Interviewer: The target is the ATP synthase epsilon chain from Alphaproteobacteria: MSDTTNLEIVTPSMVLVSEPVEMVVVPGADGQIGALPRHSKVMSTLDRGIVNIYNDSKISSRVMIDGGIVEINENSVVILAERAEKLDKVNKQILEEKLLDLKAQQNDTDPNISSLAAKNSSFLSAVLENIE

The starting binder is a nanobody: EVQLVESGGGLVQPGGSLRLSCAASGYTVSDWSTGWYRQAPGKGREFVAAIYYGGFIFYADSVKGRFTISRDNSKNTVYLQMNSLRAEDTAVYYCAASRGFRIDTGYWGQGTQVTVSS

The two are predicted to dock like this:
């Protein structure tokens, strides 16, 4: 069948994606990087952005990340991201409810709670902008 | 043979500080990824902090601003400086290491107990 590379998208806590793919395009700090099978070895930092996963010569899925690192080898692509969210088939209303909760937490008097809520709110807002 | 030996755990009051050390042998800490995980009673292991090969550093949200990971290449040792400790930080802290970004699938130390109580 089609020539593929093994993609993993992980956070320090979990594996979000683990599958063979035809190509993946990542938001590198110096511009987008396309990772195909038999790609030379590359390691780069990633900006906040969308990871585009290609199968059947088209984007088959998208994952939003909030910065990270990519390692590309001949047979694999590993993305380590601090925050990551799959964009396919999300329930917009559930995400909007989460965003309201996070915005309320930004008003918390505990600076640890309010600061974290602001970061999570910013990321989730970016996610919502990309599913519409 | 890869070995990781944690030290520096103990009993500390809330608001206090501890520095954990992970002495590594069988690999060079600058060439691998090394991280800290913790496990409280009745809970699964959770990520705390890591310094990945290439020098990239990630923290769990619950410890950002309070904990600092660092390494000393001359001593082949990775440190976790823990400040502003809270009761919920009570756990066994484990050092782990791997060649890649998936530290949790690599080598593990035996753990060191950290207890935060009055």
């Amino acid at each position: 069948m089609s020539d593929t590379t093994n993609l993993e998208i992980v956070t320090p806590s979990m594996v979000l994606v683990s599958e063979p793919v035809e190509m993946v395009v990542v938001p590198g700090a110096d511009g987008q990087i396309g990772a195909l099978p038999r790609h030379s070895k590359v390691m780069s930092t990633l900006d906040r952005g969308i990871v585009n996963i290609y199968n059947d010569s088209k984007i088959s899925s998208r994952v939003m990340i909030d910065g990270g690192i990519v390692e590309i080898n001949e047979n694999s692509v590993v993305i380590l991201a601090e925050r990551a969210e799959k964009l396919d088939k999300v329930n917009k209303q559930i995400l909007e409810e989460k965003l309201l909760d996070l915005k309320a937490q930004q008003n918390d008097t505990d600076p640890n709670i309010s600061s974290l809520a602001a970061k999570n709110s910013s990321f989730l807002s970016a996610v919502l902008e990309n599913i519409e | 043979e890869v070995q990781l030996v944690e030290s520096g755990g103990g009993l500390v009051q809330p608001g206090g500080s501890l520095r954990l050390s992970c002495a590594a042998s069988g690999y060079t800490v600058s060439d691998w990824s090394t991280g800290w995980y913790r496990q409280a009673p009745g809970k699964g292991r959770e990520f705390v902090a890591a310094i990945y090969y290439g020098g990239f550093i990630f923290y769990a949200d619950s410890v950002k601003g309070r904990f600092t990971i660092s390494r000393d290449n001359s001593k082949n040792t990775v440190y976790l400086q823990m400040n502003s400790l809270r009761a919920e930080d009570t756990a066994v802290y484990y050092c782990a290491a791997s060649r890649g970004f998936r530290i949790d699938t690599g080598y593990w130390g035996q753990g060191t107990q950290v207890t935060v109580s009055s």

Where do they meet?

Designer: Mostly on target strands, where V10, M43, I69, V78 and L80 form a hydrophobic patch bordered by E8 and E71, with P12, E82 and R83 in nearby loops. The nanobody approaches with CDR2, CDR3 and some framework, numbered sequentially along the chain. All structures here are predicted, and every binding verdict is computed from them rather than measured. Each step is compared with the incumbent, the best design so far.

Interviewer: If the F101I variant were made, would it lose grip on the target?

Designer: Yes, its predicted grip loosens sharply. F101, in CDR3, lies against the target's M43, I69, V78 and L80, and with isoleucine the complex has no reliable placement. Isoleucine is hydrophobic too, but branches next to the backbone, which may suit this patch poorly.

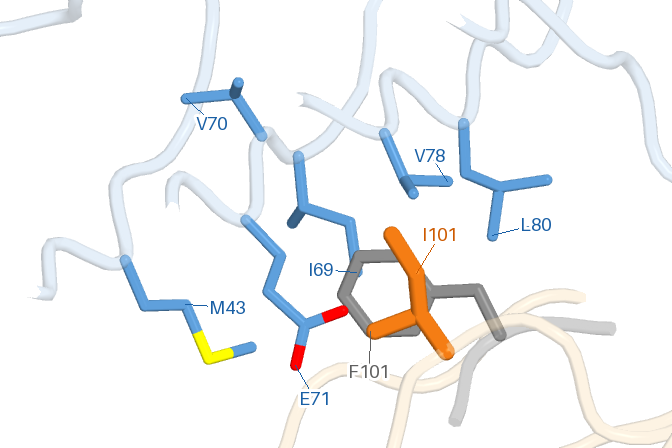
F101I near target M43, I69, V78 and L80, with the old side chain gray, the new one orange and target residues blue. The close-ups each come from a single predicted structure, whose polar contacts are dashed; the text goes by what most predictions agree on, which may be fewer bonds.

Interviewer: Does F58V+F101I give the target a stronger partner than the incumbent?

Designer: No, a far weaker one is predicted, again with an uncertain pose. F58, in CDR2, covers the target's P12, L80, A81 and E82, and valine has less reach. But F101I fails alone, so this says little about valine.

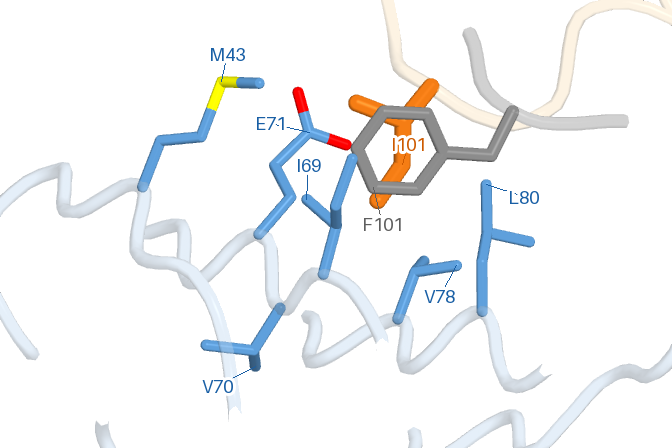
F101I beside target I69, V78 and L80.

Interviewer: Should I expect Y53F+R102K to leave binding intact, or change it?

Designer: Expect a large change for the worse. Y53, in CDR2, touches the target's M43 and hydrogen-bonds to E71. R102, in CDR3, forms a salt bridge with E8 and rests on V10. Phenylalanine lacks the hydroxyl, while lysine keeps the charge but not arginine's flat, branched tip. No trustworthy pose emerges, and either could be responsible.

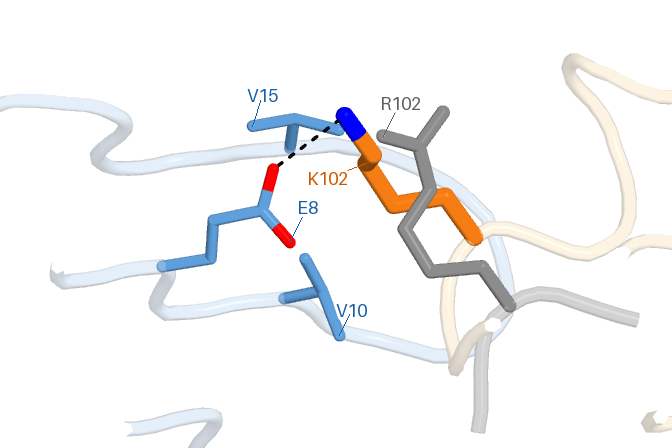
R102K with target E8, V10 and V15.

Interviewer: Is Y53F+R102Y deleterious to binding?

Designer: Yes, severely so in the prediction, which cannot place the nanobody with confidence. Besides removing the hydroxyl that meets the target's E71, this takes away the positive charge facing E8.

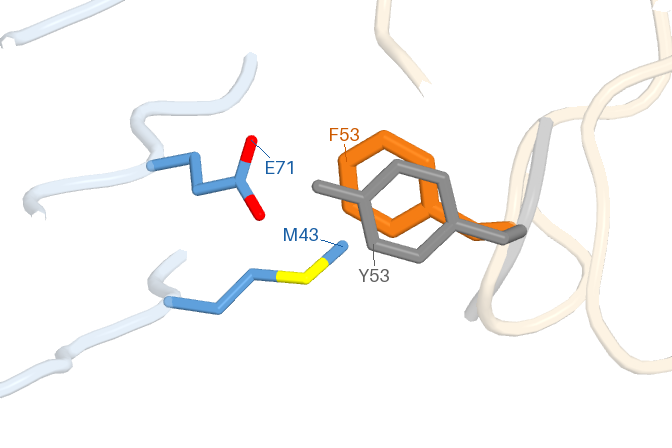
Y53F, overlaid on the earlier pose, with target M43 and E71.

Interviewer: Would Y52F+Y59R loosen the grip?

Designer: Yes, the modelled grip loosens and the pose becomes doubtful. Both are in CDR2, where Y52 leans on the target's L80 and Y59 has no steady target contact. The ring at 52 survives, so the cost may come from its missing hydroxyl or the new charge at 59.

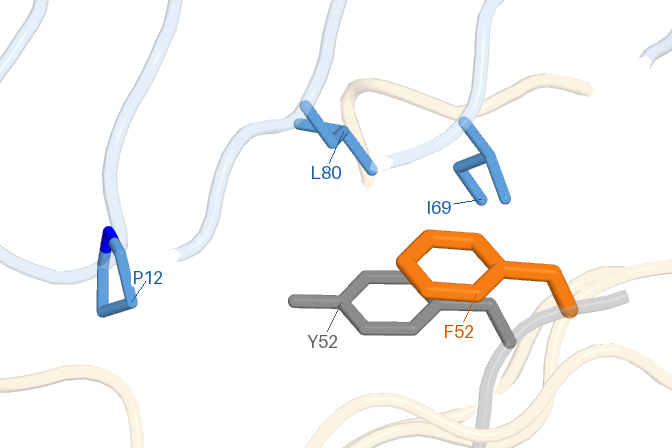
Y52F with target P12, I69 and L80.

Interviewer: Does G54D+R102Y make a stronger partner?

Designer: No, a much weaker one by prediction, with no dependable pose. G54, in CDR2, only grazes the target's M43. Aspartate would bring charge to that greasy edge, but tyrosine also gives up the salt bridge to E8, so the effects are entangled.

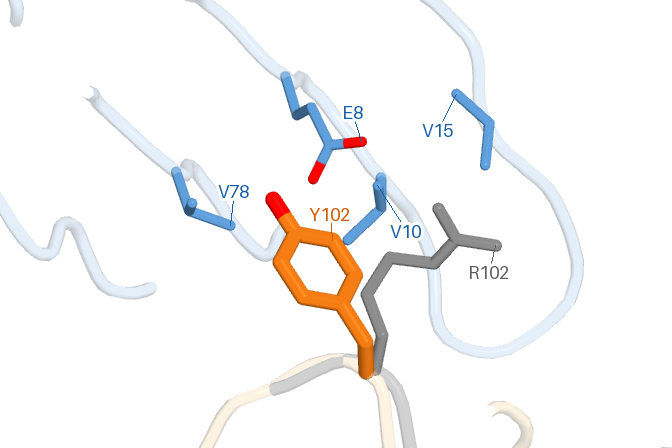
R102Y, overlaid on the earlier pose, with target E8, V10, V15 and V78.

Interviewer: Should I expect F58Y+Y59F to change binding?

Designer: Yes, for the worse, as computed. A hydroxyl is added to the ring covering the target's P12 and L80, and one is removed from its neighbor, which has no stable contact. The pose becomes unreliable, and the old contacts don't explain why.

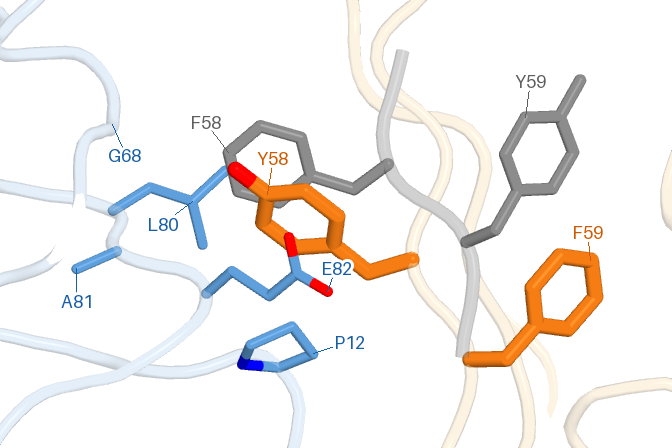
F58Y+Y59F near target P12, L80, A81 and E82.

Interviewer: Is Y52W+R102L deleterious?

Designer: Yes, it is predicted to be very damaging, and the placement is unresolved. Tryptophan may crowd the spot beside the target's L80. Leucine could suit V10, but cannot pair with the charge of E8.

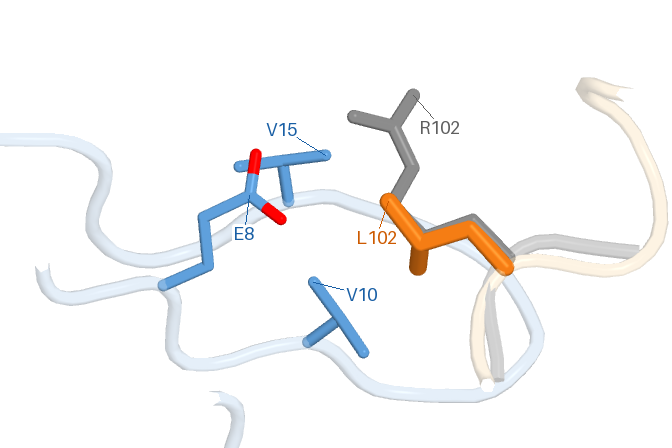
R102L, overlaid on the earlier pose, with target E8, V10 and V15.

Interviewer: Would an F56T+Y59S variant lose grip?

Designer: No, its predicted grip tightens, and it becomes the incumbent. F56, in CDR2, spans the target's M43, T45 and I69, whereas threonine keeps only I69. S59 just brushes E82, and the nanobody's framework D61 gains a hydrogen bond to the target's N120. Shedding two bulky rings may let the nanobody settle better, though neither mutation can claim the gain alone.

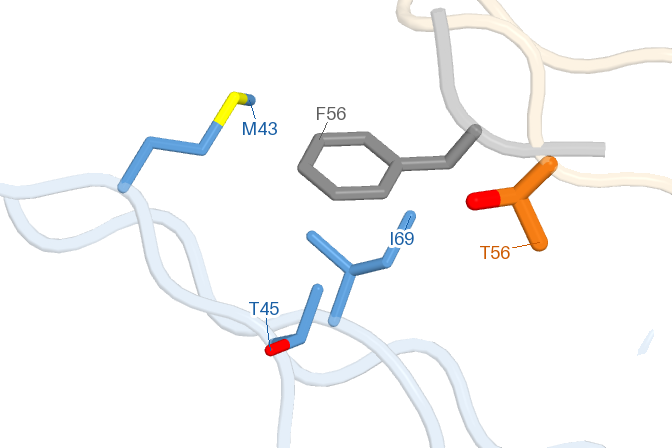
F56T with target M43, T45 and I69.

Interviewer: Does T56G+I57T offer a stronger partner than this incumbent?

Designer: No, the prediction is a far weaker one, without a credible pose. Glycine removes the side chain touching the target's I69 and makes the backbone more flexible. I57 has no steady target contact, but may help support CDR2.

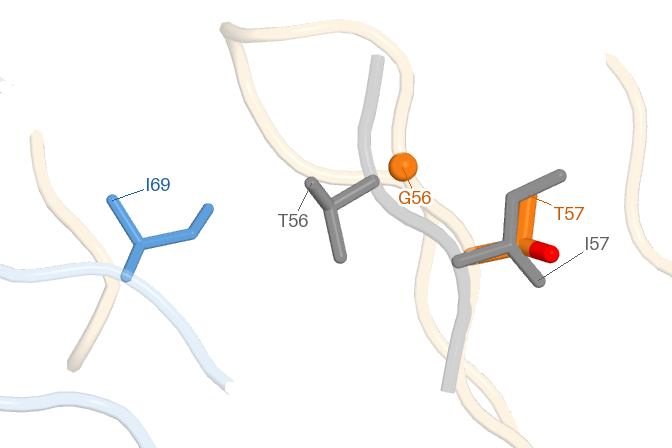
T56G+I57T, overlaid on the earlier pose, with target I69.

Interviewer: Should I expect Y52H+T56N to leave binding intact?

Designer: No, expect it to worsen greatly. The original residues meet the target's L80 and I69, both hydrophobic. More polar replacements plausibly match them poorly, though the pose is too uncertain to show which matters.

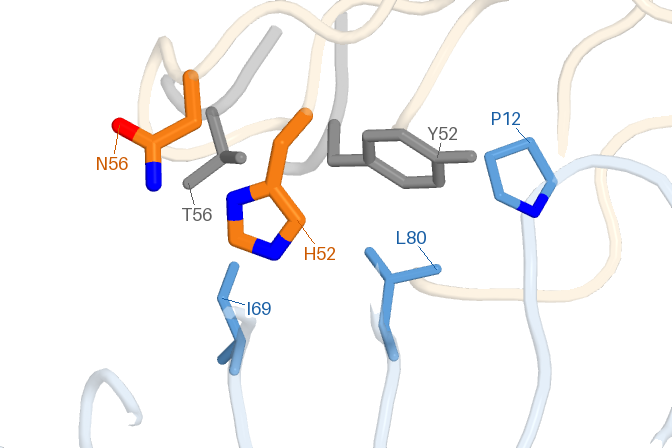
Y52H+T56N, overlaid on the earlier pose, with target P12, I69 and L80.

Interviewer: Is Y53T+R102H deleterious?

Designer: Yes, strongly, according to the model, and the pose is in doubt. In this incumbent, R102 pairs with the target's E8 and lies across V10 and V15. Histidine is shorter and mostly uncharged, so probably cannot stand in. Threonine meanwhile replaces the tyrosine facing M43 and E71, with no separable effect.

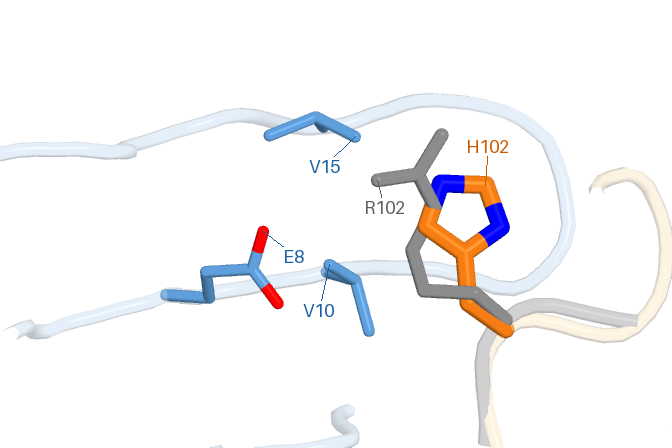
R102H, overlaid on the earlier pose, with target E8, V10 and V15.

Interviewer: Would Y52A+F58I lose grip?

Designer: Yes, the computed grip is far looser, with no settled placement. Both rings normally touch the target's L80, and F58 also covers P12. Removing them together probably leaves too little cover for that surface.

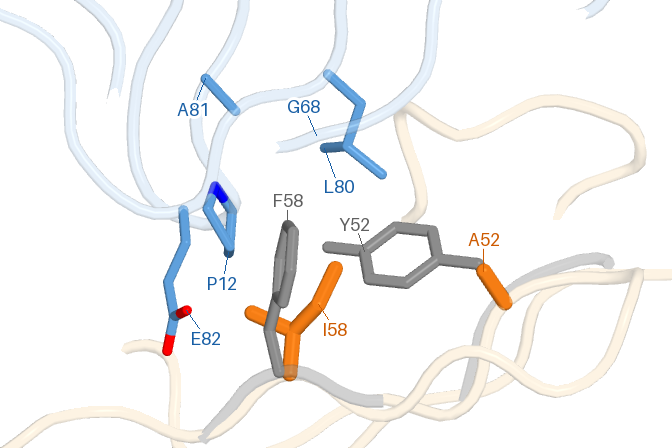
Y52A+F58I, overlaid on the earlier pose, with target P12, L80, A81 and E82.

Interviewer: Does F101L give the target a stronger partner?

Designer: Yes, a stronger one is predicted, and it is carried forward. In the incumbent, F101 touches the target's I69 and L80. Leucine keeps those and reaches E71 and V78 too, although R102 loses touch with V15. Leucine branches farther from the backbone than isoleucine and may fit the patch better, so shape seems to matter. The isoleucine result does come from an earlier background, however.

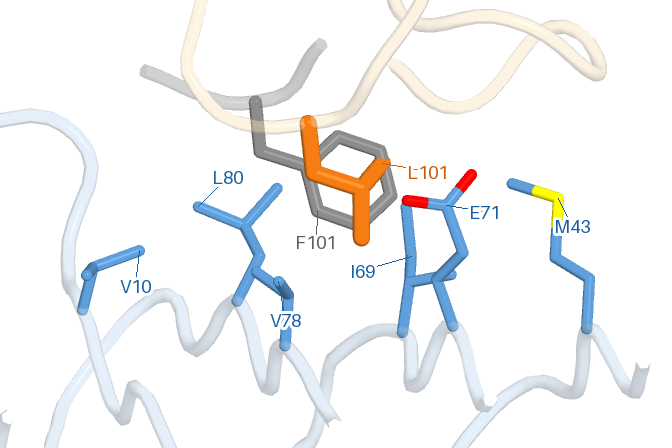
F101L with target I69, E71, V78 and L80.

Interviewer: Should I expect Y53V+F58Y to leave binding intact, or change it?

Designer: Expect a change for the better, making this the incumbent. By now Y53 touches the target's M43 without the hydrogen bond to E71, and valine preserves that hydrophobic contact. Y58 keeps P12, L80 and E82 but drops A81. These contacts don't explain the gain or assign it to either mutation. They do show that the earlier losses involving 53 and 58 didn't make those residues irreplaceable.

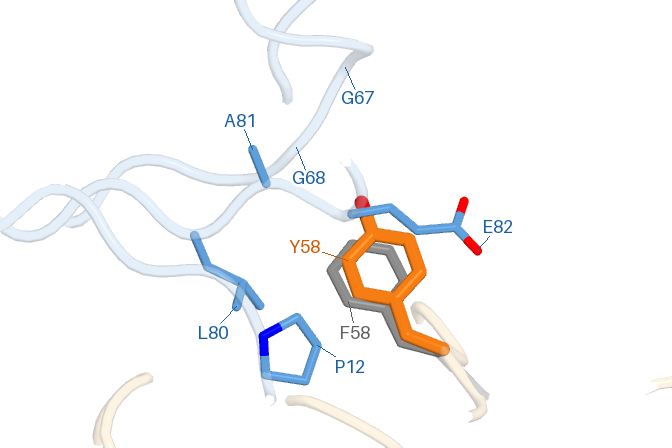
F58Y with target P12, L80, A81 and E82.

Interviewer: Is R102Y deleterious on its own?

Designer: Yes, highly deleterious in the prediction, with no reliable pose. Arginine bridges to the target's E8 while resting against V10, and tyrosine has no positive charge to offer. This mutation could therefore account for the earlier losses that included it.

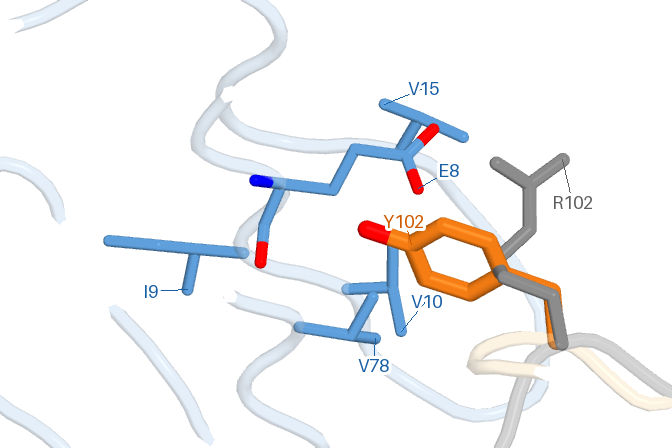
R102Y, overlaid on the earlier pose, with target E8, V10 and V15.

Interviewer: Would R102F lose grip?

Designer: Yes, its modelled grip falls steeply and its placement is uncertain. A nonpolar ring might cover the target's V10, but leaves E8 without its partner. Lysine also appears in a losing pair, so arginine's shape may matter along with its charge.

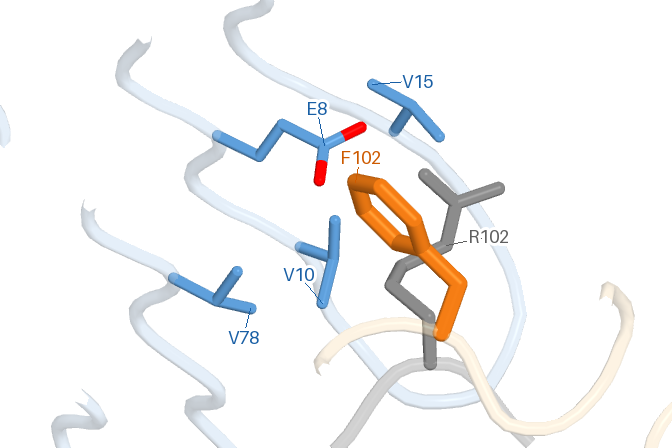
R102F, overlaid on the earlier pose, with target E8, V10 and V15.

Interviewer: Does Y58L make a stronger partner?

Designer: No, a weaker one is predicted, so tyrosine stays. Leucine meets the same target residues, P12, L80 and E82, so contact identity doesn't explain the drop. A flat ring may cover them more snugly, as aromatics often do with proline.

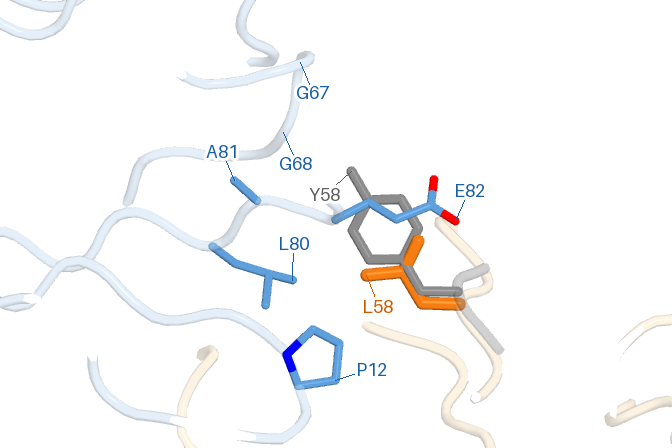
Y58L with target P12, L80 and E82.

Interviewer: Which design comes out best?

Designer: The one carrying Y53V+F56T+F58Y+Y59S+F101L. It is predicted to bind far better than the start, with a confidently modelled interface: EVQLVESGGGLVQPGGSLRLSCAASGYTVSDWSTGWYRQAPGKGREFVAAIYVGGTIYSADSVKGRFTISRDNSKNTVYLQMNSLRAEDTAVYYCAASRGLRIDTGYWGQGTQVTVSS

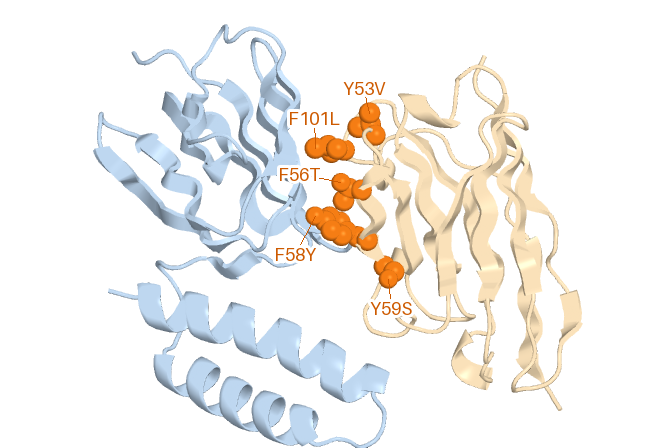
The final complex, target pale blue and binder pale orange, with side chains that differ from the start as orange spheres.

Interviewer: What does this target want from a binder?

Designer: The predictions favor well-fitted hydrophobic cover with charged partners at its edges. In CDR3, that means arginine at 102 for the target's E8 and V10, and leucine at 101 for I69, V78 and L80. In CDR2, they favor an aromatic ring at 58 over P12 and L80, and tyrosine at 52 beside L80, though 52 is never changed alone. Compact side chains suffice elsewhere: V53 against M43, T56 against I69, and serine at 59, each introduced as part of a pair. The unchanged framework adds F47 against the target's P12 and S13, D61 against L116, and K64 in a salt bridge with E82, albeit near the like-charged R83.

They disfavor replacing R102, putting isoleucine at 101 and swapping the ring at 58 for leucine. More tentatively, they argue against glycine or asparagine at 56 and against disturbing Y52.